A tyrosine in a loop, just ahead of the first active-site cysteine, was the landmark of this site on mitochondrial glutaredoxin-2. The binder was a 91-residue helical minibinder. All structures and binding outcomes here came from computation, and none was measured.

Target sequence: MPDVVNQPIWPSIVLRSKGPYKMGNAGPSGPADMESAEAKYIQQTVKDNCVVIFSKSYCPYCDEADKIFKRLQVQTTKIELDDRKDGEKLQNILGHMTDAYTVPRVFVNGKCIGGASETKQLHKKGQLEELIKQCGMCS

Starting binder: DEESRELRERAFTLVEEVIQALNEAIEMLKDAEDDEGLRKYREYFIKTRERLIEIRDRMKRVRLSDEELEDILILANNALIDIAQAVELKQ

Predicted complex (target, then binder):
């Protein structure tokens, strides 16, 4: 484990962190999560829109991802989780779906491409434009 | 029952720990006004701390349902994730 005690400005949270609390003593776990209203909303949104960014308005990483698509002049569907009553539940489900709980969660053509770092790398390689082009070909 | 009592104890403990972590994060970020992203994180952490303090005080007065306790755990875990991202960004 990193020795965070050598960094006096580091919050003690890293020293006490055990990772996310494991949800529930779920009876019918697994497939039941995909039947929730929140899971259906995510699935429909990423199906209906070429580029979807699940975001928080205060997150600079989300701004970075959004700027990349703006430079490509690509329309995005941005879901600001901190502006929604169900935002915490959506973030939790996105975490289960994509194995990452951080924002942004970026979807192109119905598939998660990751967060800001992954979006930036795909853009640098010219691969992001190729993924976006596929949205019109699958309709 | 015993599972519900354990869930309540876990939720209360996590809420108290996250309130303390938010206090530390808010203080750590007090000098970050020149970075709009860190300033926005600090504002959000202040709001989140107030929500968790209200929740903690309510948990002392009222027995919450298991569903409410699970929602509280989600909120608290998301706050920890946000704190970790802000700390990473400040470095």
């Amino acid at each position: 484990m990193p020795d965070v005690v050598n960094q006096p400005i580091w919050p003690s949270i890293v020293l006490r962190s055990k990772g996310p609390y494991k949800m529930g003593n779920a009876g019918p776990s697994g497939p039941a999560d995909m039947e929730s209203a929140e899971a259906k909303y995510i699935q429909q949104t990423v199906k209906d829109n070429c580029v979807v960014i699940f975001s928080k308005s205060y997150c600079p990483y989300c701004d970075e991802a959004d700027k990349i698509f703006k430079r490509l002049q690509v329309q995005t569907t941005k879901i600001e989780l901190d502006d929604r009553k169900d935002g915490e539940k959506l973030q939790n489900i996105l975490g289960h779906m994509t194995d990452a709980y951080t924002v942004p969660r970026v979807f192109v053509n119905g598939k998660c491409i990751g967060g800001a770092s992954e979006t930036k790398q795909l853009h640098k390689k010219g691969q992001l434009e190729e993924l976006i082009k596929q949205c019109g070909m699958c309709s | 029952d015993e599972e519900s009592r354990e869930l309540r104890e876990r939720a209360f403990t996590l809420v108290e720990e996250v309130i303390q972590a938010l206090n530390e994060a808010i203080e750590m970020l007090k000098d970050a006004e020149d970075d709009e992203g860190l300033r926005k994180y600090r504002e959000y952490f202040i709001k989140t701390r107030e929500r968790l303090i209200e929740i903690r005080d309510r948990m002392k007065r009222v027995r919450l349902s298991d569903e409410e306790l699970e929602d509280i755990l989600i909120l608290a875990n998301n706050a920890l994730i946000d704190i970790a991202q802000a700390v990473e960004l400040k470095q």

That tyrosine, target Y58, met K40, Y41 and Y44 on the binder's second helix. The third helix supplied most of the interface, reaching from target E88 and K89 past K56 to P60, while the first lay near target P11 to I13. Each mutant was built on the baseline, meaning the best design up to that point, and compared with it.

## Mutant 1: A25I

A25I left predicted binding about the same. The alanine, on helix 1, had no steady target contact, whereas isoleucine reached target W10. The binder also shifted and its N77 stopped packing against target Y21, so the gain and loss may have cancelled. The swap was not kept.

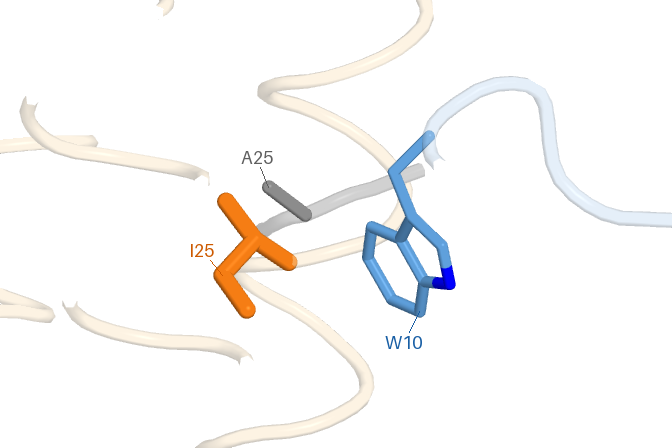
Binder swap A25I beside target W10, with the old side chain in gray, the new one in orange and the target in blue. Only one of the repeated predictions is pictured each time, with dashes for its possible hydrogen bonds; the text follows the consensus of the predictions, so the two can differ.

## Mutant 2: Y44W and Q85E

With Y44W and Q85E together, the design was predicted to bind worse. Binder Y44 had rested on target Y58, while binder Q85 had touched target T102 and hydrogen-bonded to the V103 backbone. The mutant could not be placed reliably, and neither the larger ring nor the new charge could be singled out.

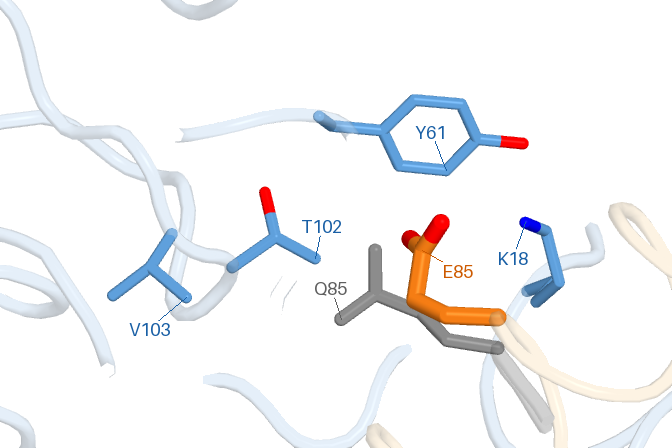
Q85E with target K18, Y61, T102 and V103.

## Mutant 3: E24K

The charge reversal E24K made little difference to predicted binding. On helix 1, glutamate had lain against target P11 and hydrogen-bonded to S12, but lysine only grazed target I9 and W10. In the shifted pose, binder A21 met target P11 and binder L73 met target A26, which perhaps compensated. Glutamate stayed.

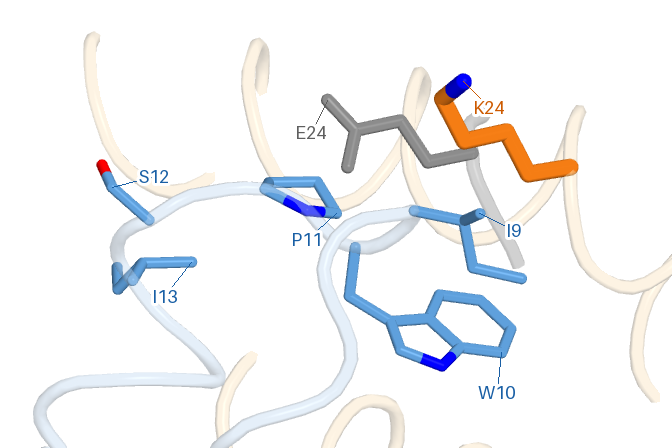
E24K alongside the target stretch from I9 to I13.

## Mutant 4: K40Y and N77D

The pair K40Y and N77D was predicted to bind far worse. Binder K40 had leaned on target Y58, and binder N77, on helix 3, had contacted target P20 and Y21, hydrogen-bonding to the latter's backbone. No trustworthy pose emerged to show what became of these interactions.

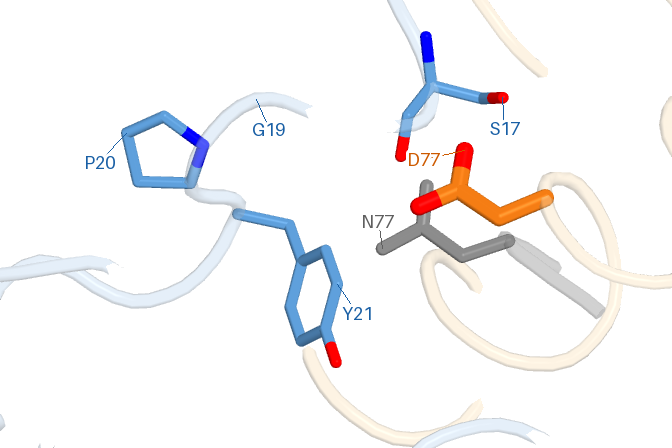
N77D with target S17, G19, P20 and Y21.

## Mutant 5: L89Y

L89Y gave a design predicted to bind far better. Near the end of helix 3, leucine had touched only target P60. Tyrosine kept that contact, added packing against target Y61 and made a backbone hydrogen bond with it. A flat aromatic ring probably suited the neighboring proline and tyrosine rings better than a branched chain did. Although the pose moved and binder N77 lost its packing with target Y21, this became the baseline.

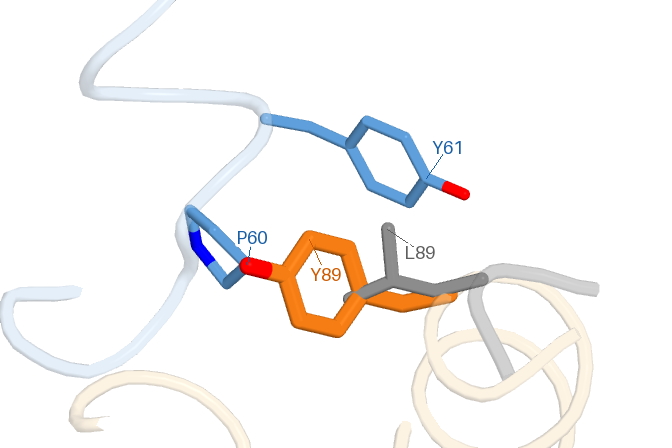
L89Y beside target P60 and Y61.

## Mutant 6: N78D

Predicted binding worsened with N78D. Midway along helix 3, asparagine had hydrogen-bonded to the backbone of target E88 and packed against Q91. Aspartate formed a salt bridge with target K56 and a hydrogen bond to Q91, but also brought its negative charge close to E88. That repulsion and the lost backbone bond plausibly outweighed the gains.

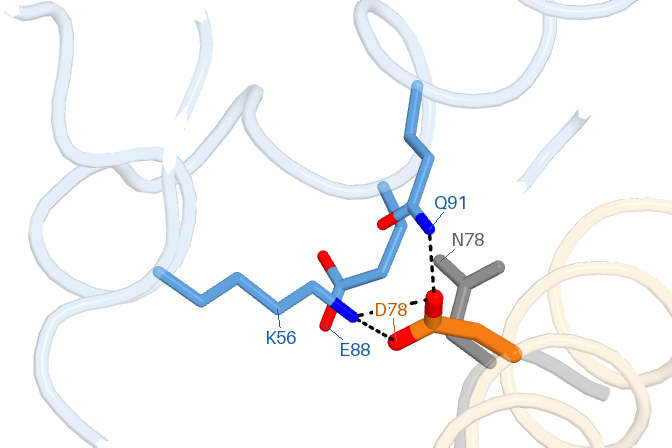
N78D among target K56, E88 and Q91.

## Mutant 7: K30G

The K30G mutant was predicted to bind about as well as the baseline. Neither residue at this helix 1 position engaged the target steadily. A new contact between binder L14 and target Y21 brought no evident benefit, and the swap was dropped.

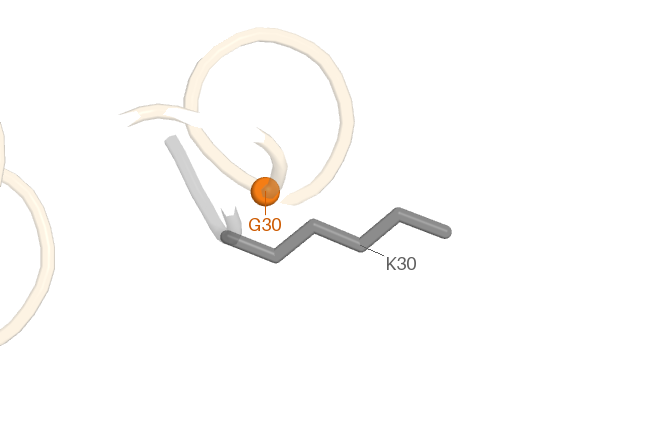
K30G, with no target residue near enough to be drawn.

## Mutant 8: K90F

After K90F, the binder was predicted to bind worse. Neither side chain held a steady target contact from the tip of helix 3, so local contacts did not explain the result. The effect may have been indirect, since the pose changed and binder D82 no longer packed against target Y58.

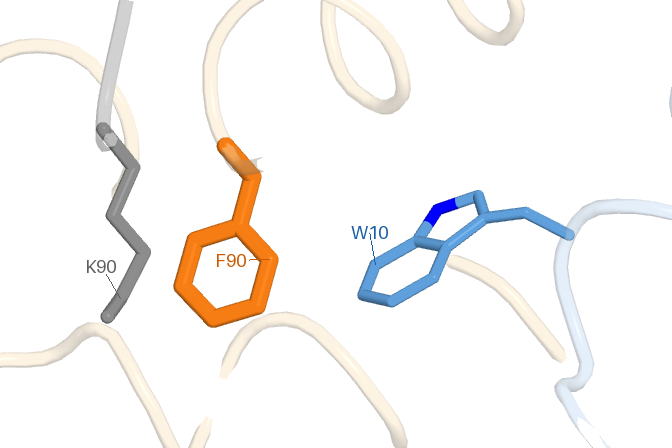
K90F with target W10.

## Mutant 9: E54A and N78D

Combining E54A with N78D led to worse predicted binding. Binder position 54, on helix 2, had no lasting target contact before or after. Binder D78 again bridged to target K56 while sitting near the like charge of E88. The result resembled that of N78D alone, suggesting that E54A did little.

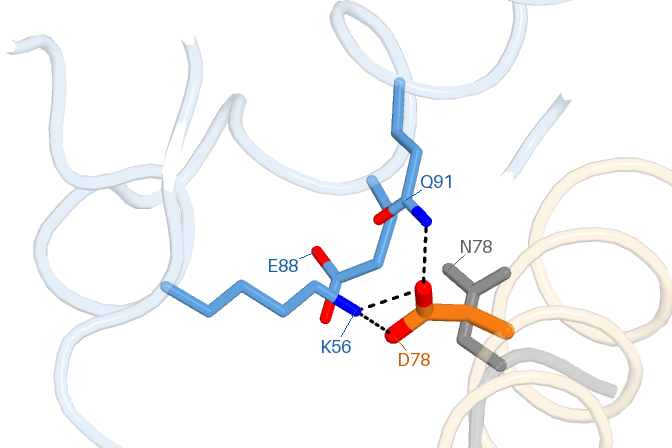
N78D in the double mutant, with target K56, E88 and Q91.

## Mutant 10: I81Y

The I81Y mutant was predicted to bind worse. From helix 3, isoleucine had nestled among target Y21, Y101 and T102. Tyrosine retained only Y101, and the adjacent binder D82 lost its packing against target Y58. The long ring apparently fitted this space less well than a compact, branched side chain.

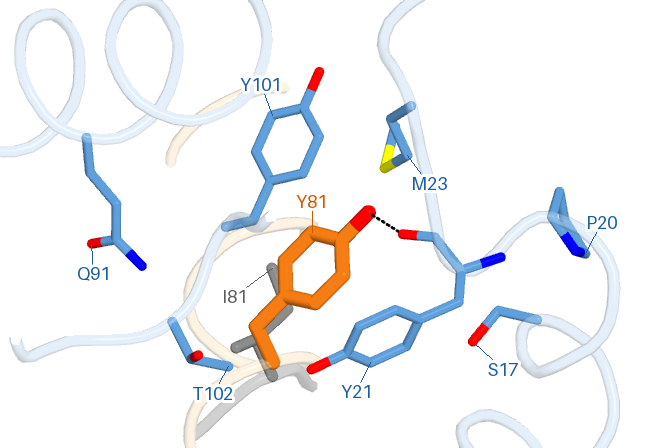
I81Y amid target residues including Y21, Q91, Y101 and T102.

## Mutant 11: A84Y

Predicted binding was essentially unchanged by A84Y. Alanine had made no regular target contact from helix 3, while tyrosine reached target W10, V14 and P20. The contacts did not reveal why this extra packing brought no advantage, and alanine was retained.

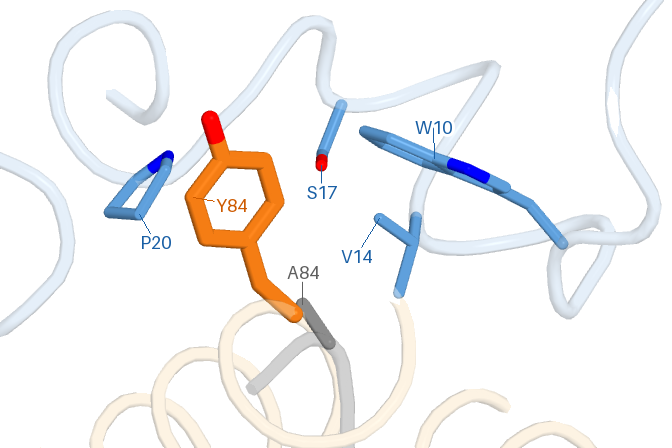
A84Y with target W10, V14, S17 and P20.

## Mutant 12: N77Q and D82V

Together, N77Q and D82V made predicted binding far worse. In the baseline, binder N77 merely brushed target G24 and N25, whereas binder D82 formed a salt bridge with target K56 and both packed against and hydrogen-bonded to Y58. Valine could supply neither polar interaction, making it the likelier culprit, but the mutant had no dependable pose and neither swap was tested alone.

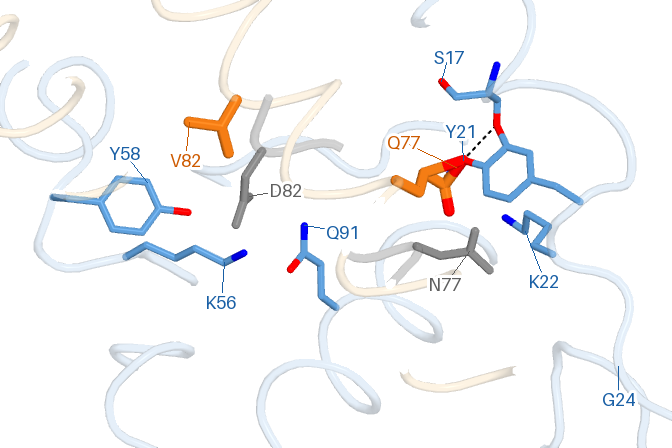
N77Q and D82V with target residues including Y21, G24, K56 and Y58.

## Mutant 13: E24Y and Q85E

A design carrying E24Y and Q85E was predicted to bind far worse. Binder position 24 went from skimming target W10 to packing against both P8 and W10, and the pose shifted. Binder E85 still touched target T102 but lacked glutamine's hydrogen bond to the V103 backbone. Both mutants containing Q85E had fared poorly, which cast suspicion on that swap without isolating it.

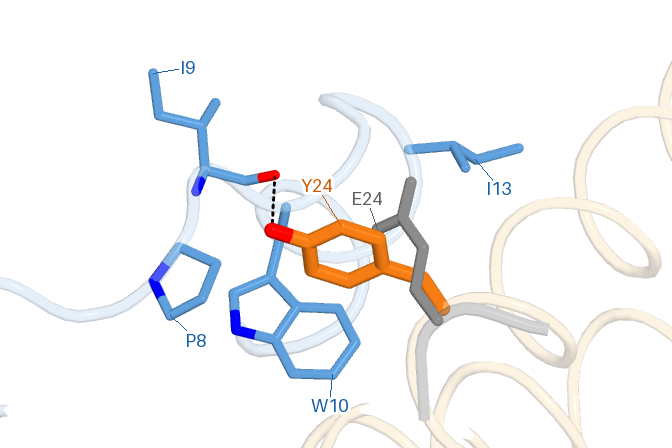
E24Y near target P8, I9, W10 and I13.

## Mutant 14: Y89A

Y89A left the binder predicted to bind far worse. Alanine still touched target Y61, but the P60 contact and the backbone hydrogen bond disappeared. Elsewhere, binder I74 lost target N92, while binder L14 and N77 picked up target Y21. With both leucine and alanine well behind tyrosine, the ring's fit across target P60 and Y61 looked important.

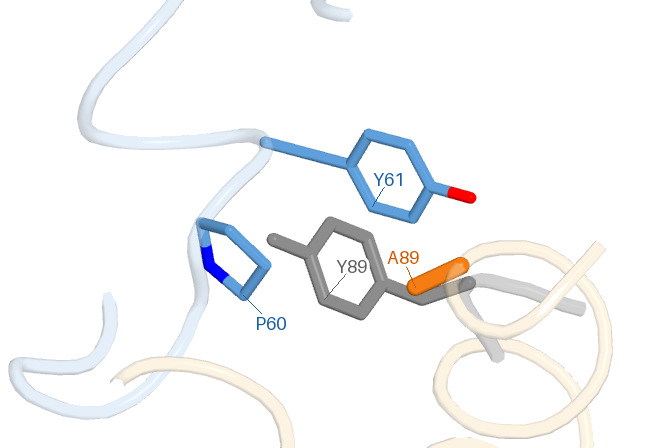
Y89A beside target P60 and Y61.

## Mutant 15: K40Y

On its own, K40Y produced far worse predicted binding. Tyrosine contacted target Y58 as lysine had, but the binder moved, its Y41 and D82 stopped packing against Y58, and the hydrogen bond from D82 to that ring was lost. The bulky replacement seemed to disrupt the whole arrangement there, which could also account for the earlier result with N77D.

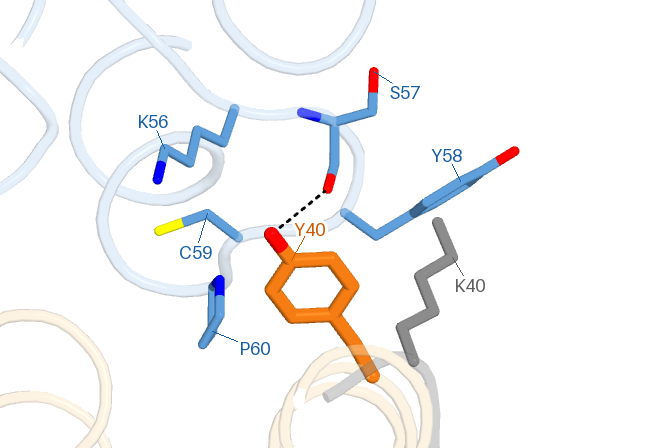
K40Y along the target stretch from K56 to P60.

## Mutant 16: A25K

With A25K, the design was predicted to bind worse. Lysine reached target W10, which alanine had not, and the pose shifted. Binder E24 gained packing with target W10, binder K40 a salt bridge to target D63, and binder N78 a hydrogen bond to target E88. However, binder V87 came off target W10 and binder D82 lost its packing with target Y58. Those losses may have mattered more than the additions.

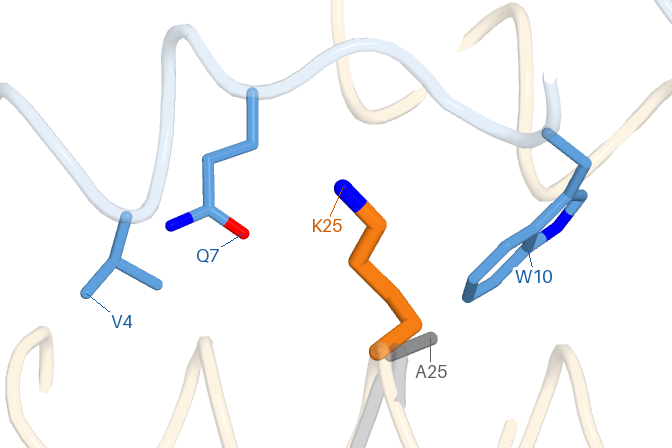
A25K with target V4, Q7 and W10.

## Mutant 17: A25I and Y44A

The combination of A25I and Y44A was predicted to bind better. Binder I25 made only glancing contact with target P11, binder A44 still reached target Y58, and binder N78 gained a hydrogen bond to target E88. Removing the ring at position 44 may have eased crowding around Y58. A25I alone had been neutral, but that was before L89Y, so the credit could not be assigned to either swap. Both entered the baseline.

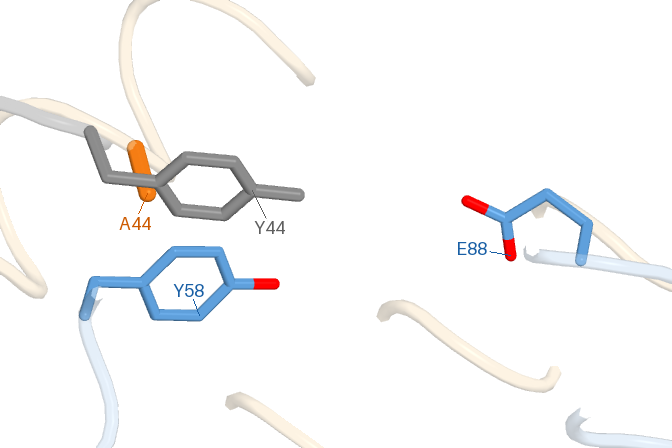
Y44A with target Y58 and E88.

## Mutant 18: K40V

K40V made predicted binding worse. Valine touched target Y58 just as lysine had, so the contacts offered no clear cause. Since tyrosine had also done poorly here, lysine's flexible reach or positive charge may have been useful.

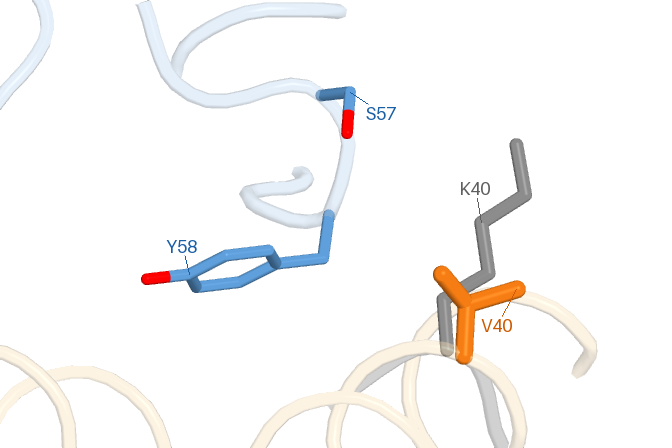
K40V beside target S57 and Y58.

## What the predictions favored

The best design overall came from mutant 17. It carried A25I, Y44A and L89Y, had a confidently modelled interface, and was predicted to bind far better than the start.

Final binder: DEESRELRERAFTLVEEVIQALNEIIEMLKDAEDDEGLRKYREAFIKTRERLIEIRDRMKRVRLSDEELEDILILANNALIDIAQAVEYKQ

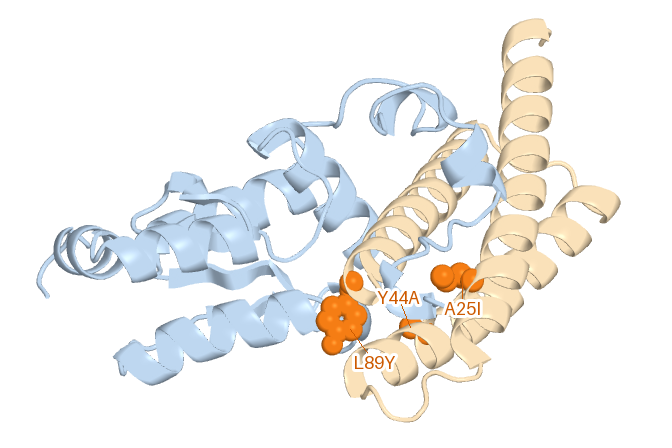
The whole final complex, with the target in pale blue, the binder in pale orange and the side chains changed from the start as orange spheres.

Binder helix 3 carried most of the interface, and the clearest preference was for tyrosine at 89, lying across target P60 and Y61. The predictions also favored compact, hydrophobic I81 against target Y101 and T102, and neutral N78 beside acidic target E88. Binder D82, paired with target K56 and Y58, and binder Q85, bonded to the target V103 backbone, looked worth preserving, although both were changed only in double mutants.

Around target Y58, the favored binder arrangement was lysine at 40, the untested tyrosine at 41 and a small residue at 44, the last supported only alongside I25. Helix 1 tolerated several swaps, though lysine at 25 was disfavored, and extra packing on target W10 was not enough to improve predicted binding. The predictions argued against aromatic rings at binder positions 40, 81 and 90, valine at 40, and negative charge at 78 and possibly 85.